Interviewer: The target is XCC3260, a protein of the UPF0149 family, and the sequence here may be only one domain of it.
Target sequence: MDLPDVAAVQHESRQLDLASSAAELHGGLCGWLSGGGADSADWLARILADTAQVAPAQGGALDQMRQATVAQLEDRDFAFELLLTEDGAPLPARTDALFDWCRAFLGGFGLAAQQRPALSEEGEEALQDLARLAQASSDDFDTAEEDDTALAEIEEFVRVAVLLLHGDCVMGPRFRQRLN
The starting design is a 63-residue minibinder.
Starting sequence: MSRRSARRILRVFGSGLPEDYPGYAEIEEILSDDDADVEEIIEDMAEEGTLLGRFLLFLFRRR

This is the structural model for those sequences.
């Protein structure tokens, strides 16, 4: 299942009067789900920590983003993708979107992690590496070269880190529960 | 992966690393010296078992 267009997510965000970018919304959702948060209609209120937040419209871009994200995290035959920027965005904007994504991920993960099991050693390391990215900015990353190879590799690392965390918090406990 | 790309990636992570992180001193050397042997440092990080080091070594060994 494919993610919705960035523009569609940003449009719905503005309709809901949210300050969040598409990258921040997707990052926060991934953090919430990877930390064991429920896949429920109120996910947006949960990641924004705002119980008055209206749920996304069923079938809208935010709802599609949720459904695609759940499928991509749960089934490794689907490519897990990050929703970042529109195609053609300048390298500084793409770089900052990835770091914003990581920052929002950590927020959602922390909100979900109230009763999650202890992380593996690799999971703890993955979380620390994501925290380092969340503190970065495009000023720390030489974007003047217009070569996006390093950014693409950091993006791939983020995907690996997220899947490790989801494995620790969601897939591992689910498997053990089925055996019992 | 090119040495230049690897150096750029390590710069992003390096400011947040604790002093006991495997390869810490070498990463700081990369940040200050364009001639540092980036591949050797990544090999050392991977040998110590860091997630980042293993990932970057995989990228260096990919054709």
């Amino acid at each position: 299942m494919d993610l919705p267009d960035v523009a569609a997510v940003q449009h719905e965000s503005r309709q809901l009067d949210l300050a969040s970018s598409a990258a921040e919304l997707h990052g926060g959702l991934c953090g919430w789900l990877s930390g064991g948060g429920a896949d429920s209609a109120d996910w947006l209120a949960r990641i924004l920590a705002d119980t008055a937040q209206v749920a996304p419209a069923q079938g809208g871009a935010l709802d599609q983003m949720r459904q695609a994200t759940v499928a991509q995290l749960e089934d490794r035959d689907f490519a897990f993708e990050l929703l970042l920027t529109e195609d053609g965005a300048p390298l500084p904007a793409r770089t900052d979107a990835l770091f914003d994504w990581c920052r929002a991920f950590l927020g959602g993960f922390g909100l979900a992690a109230q009763q999650r099991p202890a992380l593996s050693e690799e999971g703890e390391e993955a979380l620390q590496d994501l925290a380092r990215l969340a503190q970065a900015s495009s000023d720390d990353f030489d974007t003047a070269e217009e070569d996006d190879t390093a950014l693409a590799e950091i993006e791939e690392f983020v995907r690996v880190a997220v899947l490790l965390l989801h494995g620790d918090c969601v897939m591992g406990p689910r498997f053990r529960q089925r055996l019992n | 992966m090119s040495r230049r790309s690897a150096r750029r990636i390590l710069r992003v992570f390096g400011s947040g690393l604790p002093e006991d992180y495997p390869g810490y001193a070498e990463i700081e050397e990369i940040l200050s010296d364009d001639d540092a042997d980036v591949e050797e440092i990544i090999e050392d990080m991977a040998e110590e078992g860091t997630l980042l080091g293993r990932f970057l070594l995989f990228l260096f060994r990919r054709r």
What does the site look like, and how does this binder meet it?

Designer: The site is mostly helical, and it mixes two characters. Greasy residues such as Phe99, Leu133, Ala150, Ile154, Phe157 and Leu164 sit among many acids, including Glu122, Glu125, Asp129, Glu146, Asp147, Glu153 and Glu156. The binder uses its first and fourth helices. Ile9, Val12 and Phe13 on helix 1, with Leu51, Leu52 and Phe55 on helix 4, supply most of the packing. Arg4, Arg54 and Arg62 form salt bridges with target acids. All of this, structures and outcomes alike, is a model's computed view of the interface, not a laboratory measurement.

Interviewer: Begin on helix 4, with F55L. What happens?

Designer: The design is predicted to bind far more weakly, so the starting design stays the incumbent. Phe55 packs on the target's Glu153, Glu156 and Phe157. With leucine there, the model no longer settles on a binding pose. A likely reason is that leucine is smaller and lacks the aromatic ring.

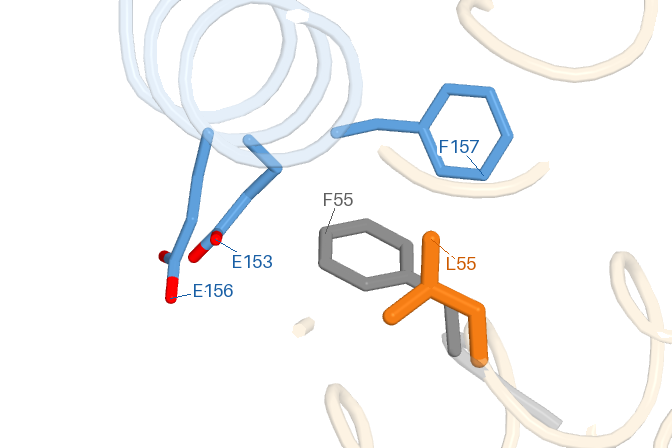
F55L laid onto the earlier design's pose, with the old side chain in gray, the new one in orange and the target's Glu153, Glu156 and Phe157 in blue. Dashes in these pictures mark polar contacts in a single prediction; the text counts only contacts that most of the models share.

Interviewer: Next, R8L/L17Y/F55Q, which touches helix 1, the loop after it and helix 4.

Designer: This one comes out far behind in the prediction, and the incumbent is kept. Arg8 packs on the target's Phe141 and Ala150, and its side chain hydrogen-bonds to the backbone of Asp142 and Asp147. Leu17 packs on Arg132, and Phe55 has the contacts just described. None of these can be traced in the variant, whose placement is uncertain. Leucine at 8 does give up a positive charge near acids, but the three substitutions can't be separated.

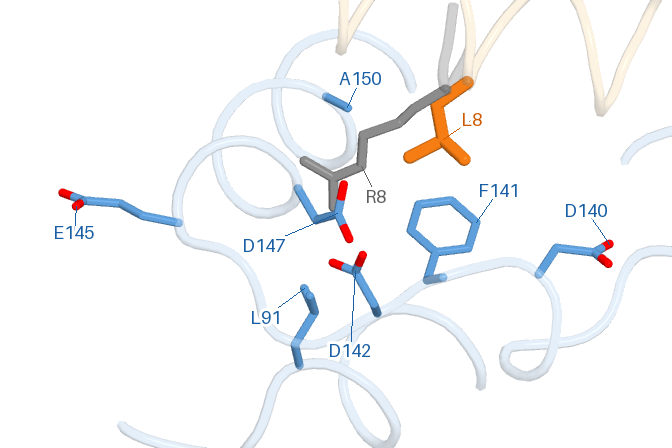
R8L, with the target's Asp140, Phe141, Asp142, Asp147 and Ala150 among the residues drawn.

Interviewer: And R8K by itself?

Designer: It is predicted to stabilize the complex, and Lys8 is carried forward. The lysine still packs on the target's Phe141 and Ala150. Its side chain now hydrogen-bonds to the backbone of Asp140 and forms a salt bridge with Asp147. Keeping the positive charge in this acidic stretch probably helps. Nearby, the binder's Ser5 also gains contacts with Glu146 and Thr149.

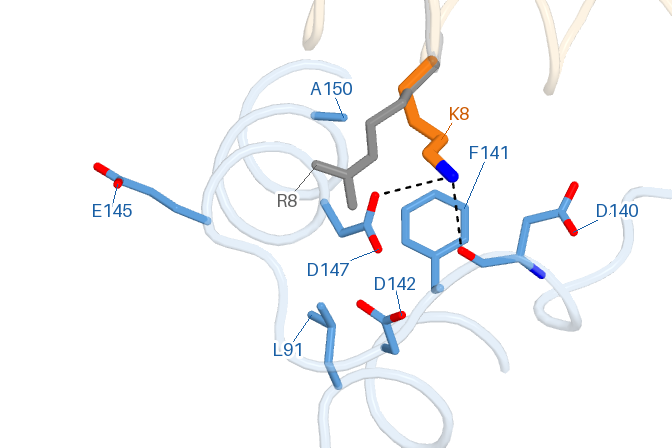
R8K, with the target's Asp140, Phe141, Asp142, Asp147 and Ala150 among the residues drawn.

Interviewer: P22I sits in the loop beyond helix 1. How does it fare?

Designer: It is expected to reduce affinity, so Pro22 stays. Neither the proline nor the isoleucine has a steady contact with the target, so the contacts offer no explanation.

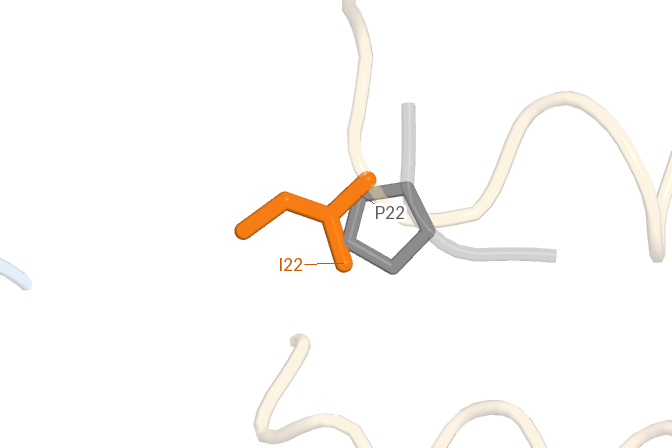
P22I, where no target residue is close enough to be drawn.

Interviewer: Now I9R/L51F/R62M, spread over both binding helices.

Designer: The complex is predicted to be strongly destabilized, and the incumbent stands. Ile9 packs on the target's Ala150, Glu153 and Ile154. Leu51 packs on Glu125, Ala126, Phe157 and Leu164, and its backbone hydrogen-bonds to Glu125. Arg62 forms a salt bridge with Glu153. The model finds no dependable arrangement for the variant. Methionine certainly forfeits Arg62's charge, but the blame can't be divided among the three.

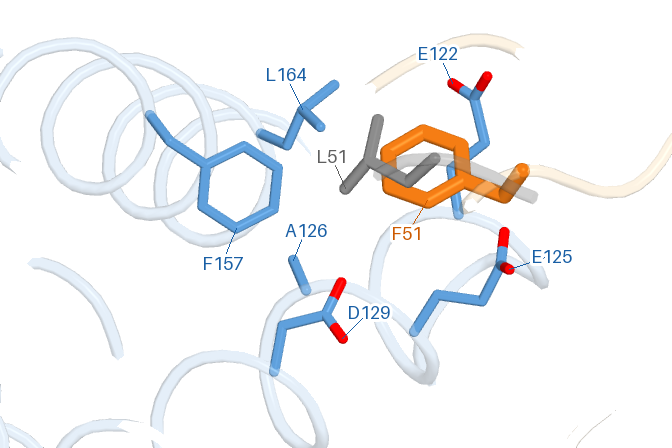
L51F laid onto the earlier design's pose, with the target's Glu122, Glu125, Ala126, Asp129, Phe157 and Leu164.

Interviewer: What about L51Y alone?

Designer: It is predicted to bind far more weakly, and Leu51 is retained. This time the result belongs to one position. Leucine's packing on Ala126, Phe157 and Leu164 of the target has no reliable counterpart with tyrosine. Tyrosine is larger and carries a polar hydroxyl, which may suit this greasy patch poorly.

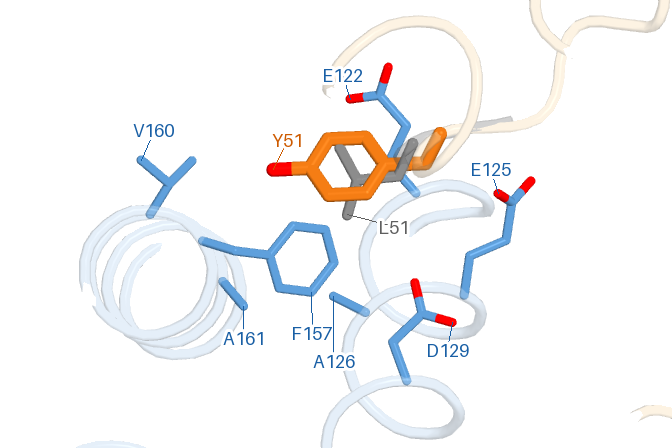
L51Y, with the target's Glu122, Glu125, Ala126, Asp129, Phe157, Val160 and Ala161.

Interviewer: The same substitution also appears in M1L/V12A/L51Y.

Designer: That design also falls far behind in the prediction, leaving the incumbent in place. Met1 makes only glancing contact with the target's Glu153, whereas Val12 packs on Phe99, Phe141 and Ile154. Again no trustworthy pose emerges. L51Y is enough to produce a large predicted loss on its own, so this trial says little about the other two.

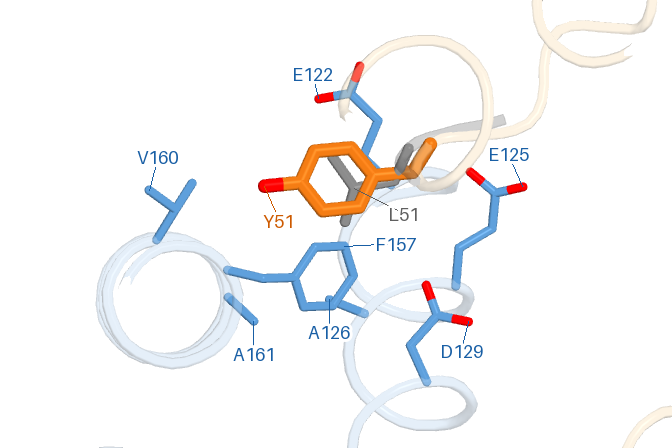
L51Y from the triple substitution, with the target's Glu122, Glu125, Ala126, Asp129, Phe157, Val160 and Ala161.

Interviewer: G16S, at the end of helix 1?

Designer: It is predicted to bind about equally well, and Gly16 is kept. Glycine lightly touches the target's Arg132; serine does the same and brushes Gln135. The binder's Phe13 and Tyr21 also pick up packing on Arg132. Serine is still small, which may be why so little changes.

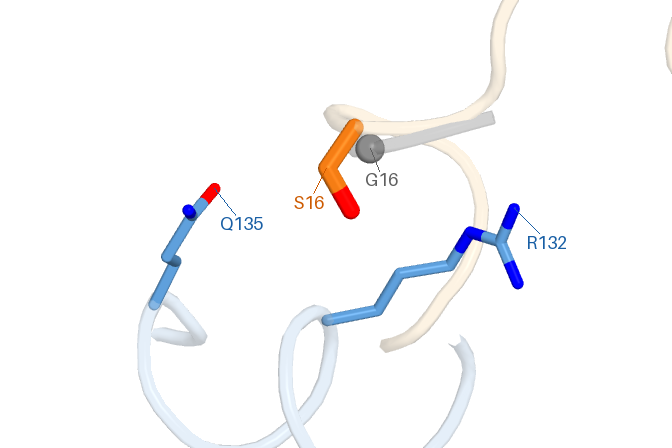
G16S, with the target's Arg132 and Gln135.

Interviewer: R4K, near the start of helix 1?

Designer: No real change in affinity is expected, and Arg4 stays for now. Arginine packs on the target's Glu146 and forms a salt bridge with it; lysine keeps the packing but not the salt bridge. Both side chains are positively charged, which plausibly keeps them near-equivalent beside an acid.

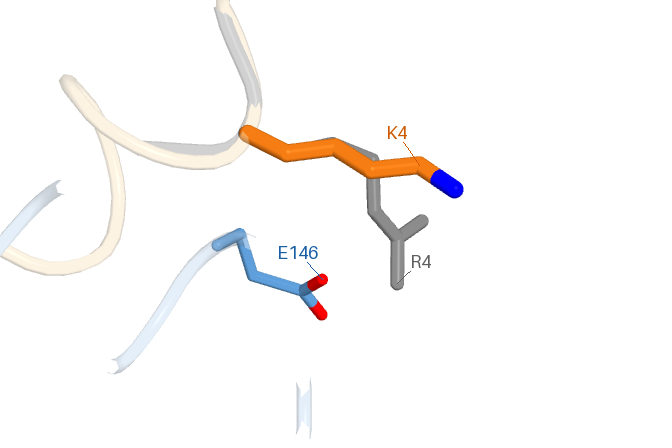
R4K, with the target's Glu146.

Interviewer: L59A, toward the end of helix 4?

Designer: It comes out ahead in the prediction, and Ala59 joins the incumbent. Leu59 packs on the target's Glu153, while alanine hardly reaches it. A greasy side chain against a charged glutamate may contribute little, so trimming it could cost nothing. The contacts don't show where the gain itself comes from.

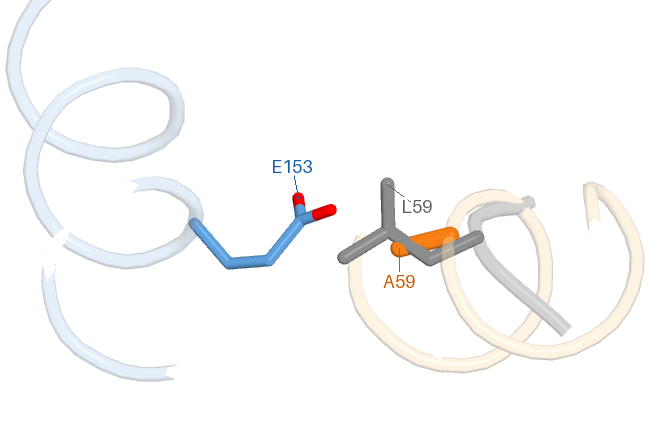
L59A, with the target's Glu153.

Interviewer: K8R/G16Y, both on helix 1?

Designer: This pair is predicted to bind far more weakly, and neither substitution is kept. Lys8's salt bridge with the target's Asp147 and Gly16's backbone hydrogen bond to Arg132 can't be followed into a reliable pose. Arginine at 8 belongs to the starting design, which does have a modelled interface, so the much bulkier Tyr16 is a reasonable suspect. The pair alone doesn't prove it.

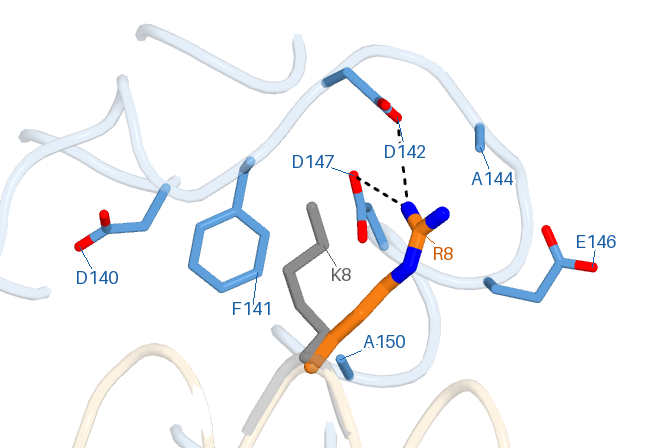
K8R, with the target's Asp140, Phe141, Asp142, Glu146, Asp147 and Ala150 among the residues drawn.

Interviewer: I9S?

Designer: It is predicted to destabilize the complex severely, so Ile9 remains. Isoleucine's packing on the target's Ala150, Glu153 and Ile154 gives way to a variant with no convincing pose. Serine is smaller and polar, probably a poor replacement against Ala150 and Ile154.

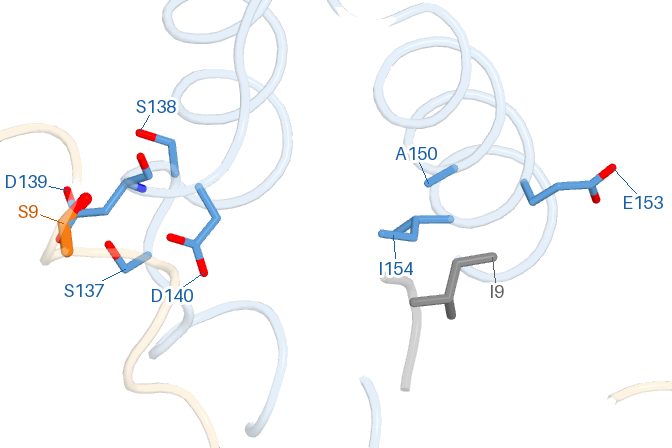
I9S laid onto the earlier design's pose, with the target's Asp140, Ala150, Glu153 and Ile154 among the residues drawn.

Interviewer: S5A/L51P, one on each binding helix?

Designer: Affinity is expected to drop sharply, and the incumbent holds. Ser5's side chain hydrogen-bonds to the backbone of the target's Glu146 and packs on Thr149 and Ala150; Leu51 has its usual greasy contacts. The variant has no well-defined placement. Proline tends to disrupt helices, which makes L51P suspect, though the pair isn't separated here.

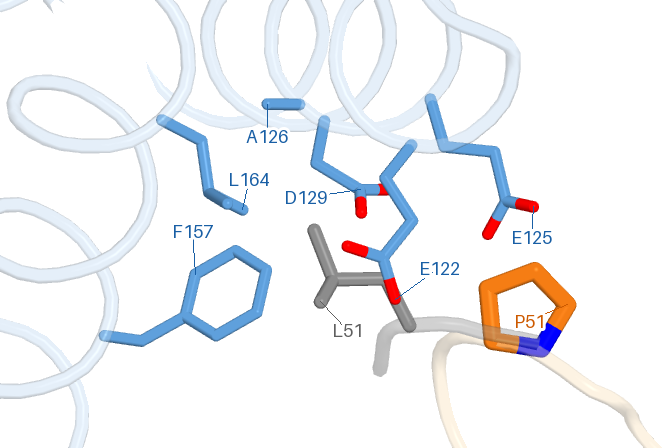
L51P laid onto the earlier design's pose, with the target's Glu122, Glu125, Ala126, Asp129, Phe157 and Leu164.

Interviewer: F13Y, in the middle of the helix 1 contacts?

Designer: It lands far behind in the prediction, and Phe13 is kept. Yet tyrosine still packs on the target's Asp129, Leu133 and Phe157, and adds Arg132. The contacts therefore don't account for the loss. The only chemical difference is an added polar hydroxyl, which this spot seems not to accept.

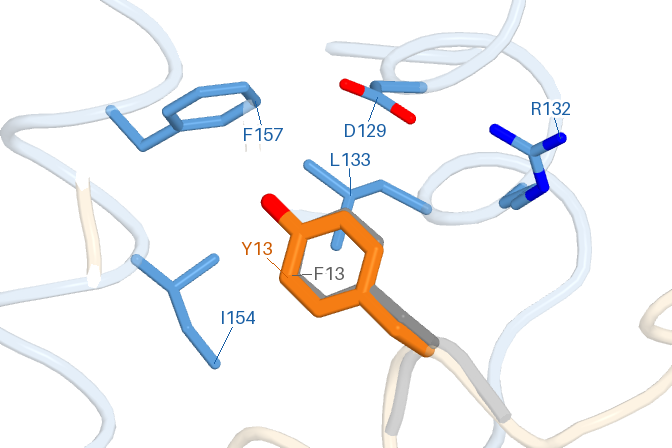
F13Y, with the target's Asp129, Arg132, Leu133, Ile154 and Phe157.

Interviewer: R4Y/L52V/R54Y?

Designer: The design is predicted to bind far more weakly, so all three are dropped. Arg4 pairs with the target's Glu146, Arg54 forms a salt bridge with Glu122, and Leu52 packs on Phe157. None of that survives in a pose the model trusts. Two positive charges facing acids are lost, a plausible part of the problem, but no single substitution can be singled out.

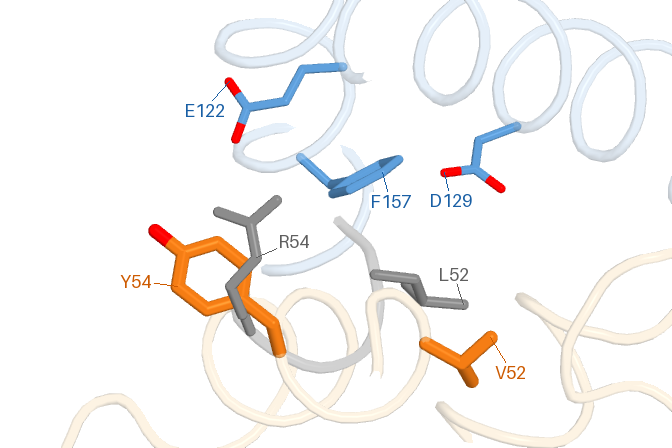
L52V and R54Y laid onto the earlier design's pose, with the target's Glu122, Asp129 and Phe157.

Interviewer: S5A/S15K/P18D, across helix 1 and the following loop?

Designer: Together they are expected to enhance affinity, and all three are carried forward. Ala5 loses serine's hydrogen bond but packs on the target's Glu146 and Thr149. Lys15 gains a backbone hydrogen bond to Arg132, where Ser15 has no steady contact. Asp18 gives up a faint touch on Arg132. Elsewhere, the binder's Phe13 gains a backbone hydrogen bond to Arg132, and Tyr21 hydrogen-bonds to Asp129. Which substitution matters most is unresolved.

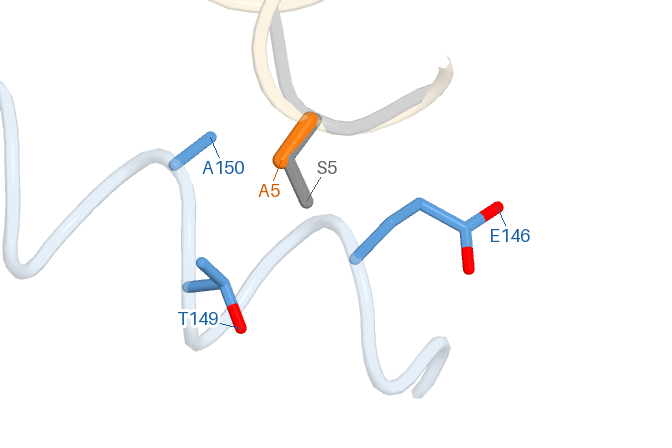
S5A, with the target's Glu146, Thr149 and Ala150.

Interviewer: And R4K/L17I?

Designer: The pair is predicted to bind more tightly and becomes the incumbent. Lys4 packs on the target's Glu146 just as Arg4 does, while Ile17 packs on Arg132, which Leu17 only grazes. The hydrogen bonds gained by Phe13, Lys15 and Tyr21 disappear, so the contacts give a mixed picture. R4K alone is roughly neutral in an earlier background, which hints at Ile17 without settling it.

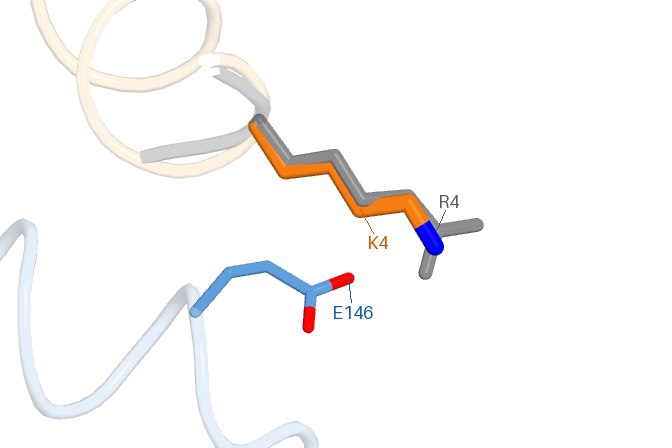
R4K, with the target's Glu146.

Interviewer: So which design finishes as the overall best?

Designer: The one carrying R4K, S5A, R8K, S15K, L17I, P18D and L59A. It is predicted to bind far more tightly than the starting design, with a confidently modelled interface.
Final sequence: MSRKAARKILRVFGKGIDEDYPGYAEIEEILSDDDADVEEIIEDMAEEGTLLGRFLLFAFRRR

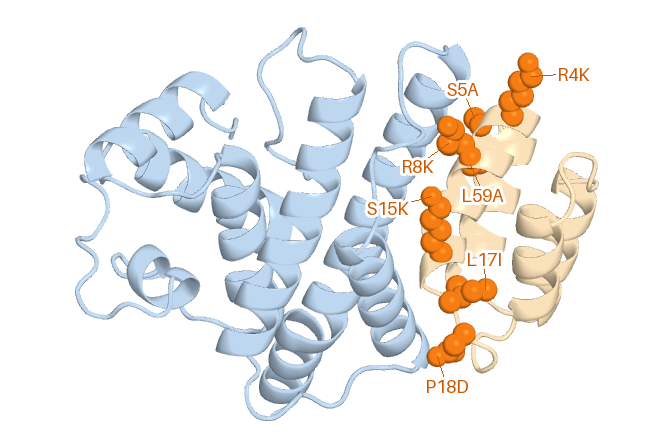
The whole final complex, with the target in pale blue, the binder in pale orange and the side chains that differ from the start as orange spheres.

Interviewer: What, then, does this target want from a binder?

Designer: The predictions favor a greasy core edged with positive charge. Position 9 wants isoleucine rather than serine, 13 phenylalanine rather than tyrosine, 51 leucine rather than tyrosine, and 55 phenylalanine rather than leucine. Each of those comparisons rests on a single substitution. Val12 and Leu52 also pack in the core, but they change only in groups, so their individual weight is unknown.

Around that core, lysine at 8 is favored over arginine, beside the target's Asp140 and Asp147. Position 4 accepts either lysine or arginine near Glu146. Arg54 and Arg62 are worth keeping for their modelled salt bridges with Glu122 and Glu153, though neither is tested alone. In the final model, Lys15 also forms a salt bridge with Asp140.

At the edges, alanine is favored over leucine at 59, and proline over isoleucine at 22. Position 16 tolerates serine, while tyrosine there is doubtful. Alanine at 5, aspartate at 18 and isoleucine at 17 appear only in favorable groups, so their separate value stays open. What to avoid, by these predictions, is polarity or misfit size in the greasy core, and giving up positive charge where the target is acidic.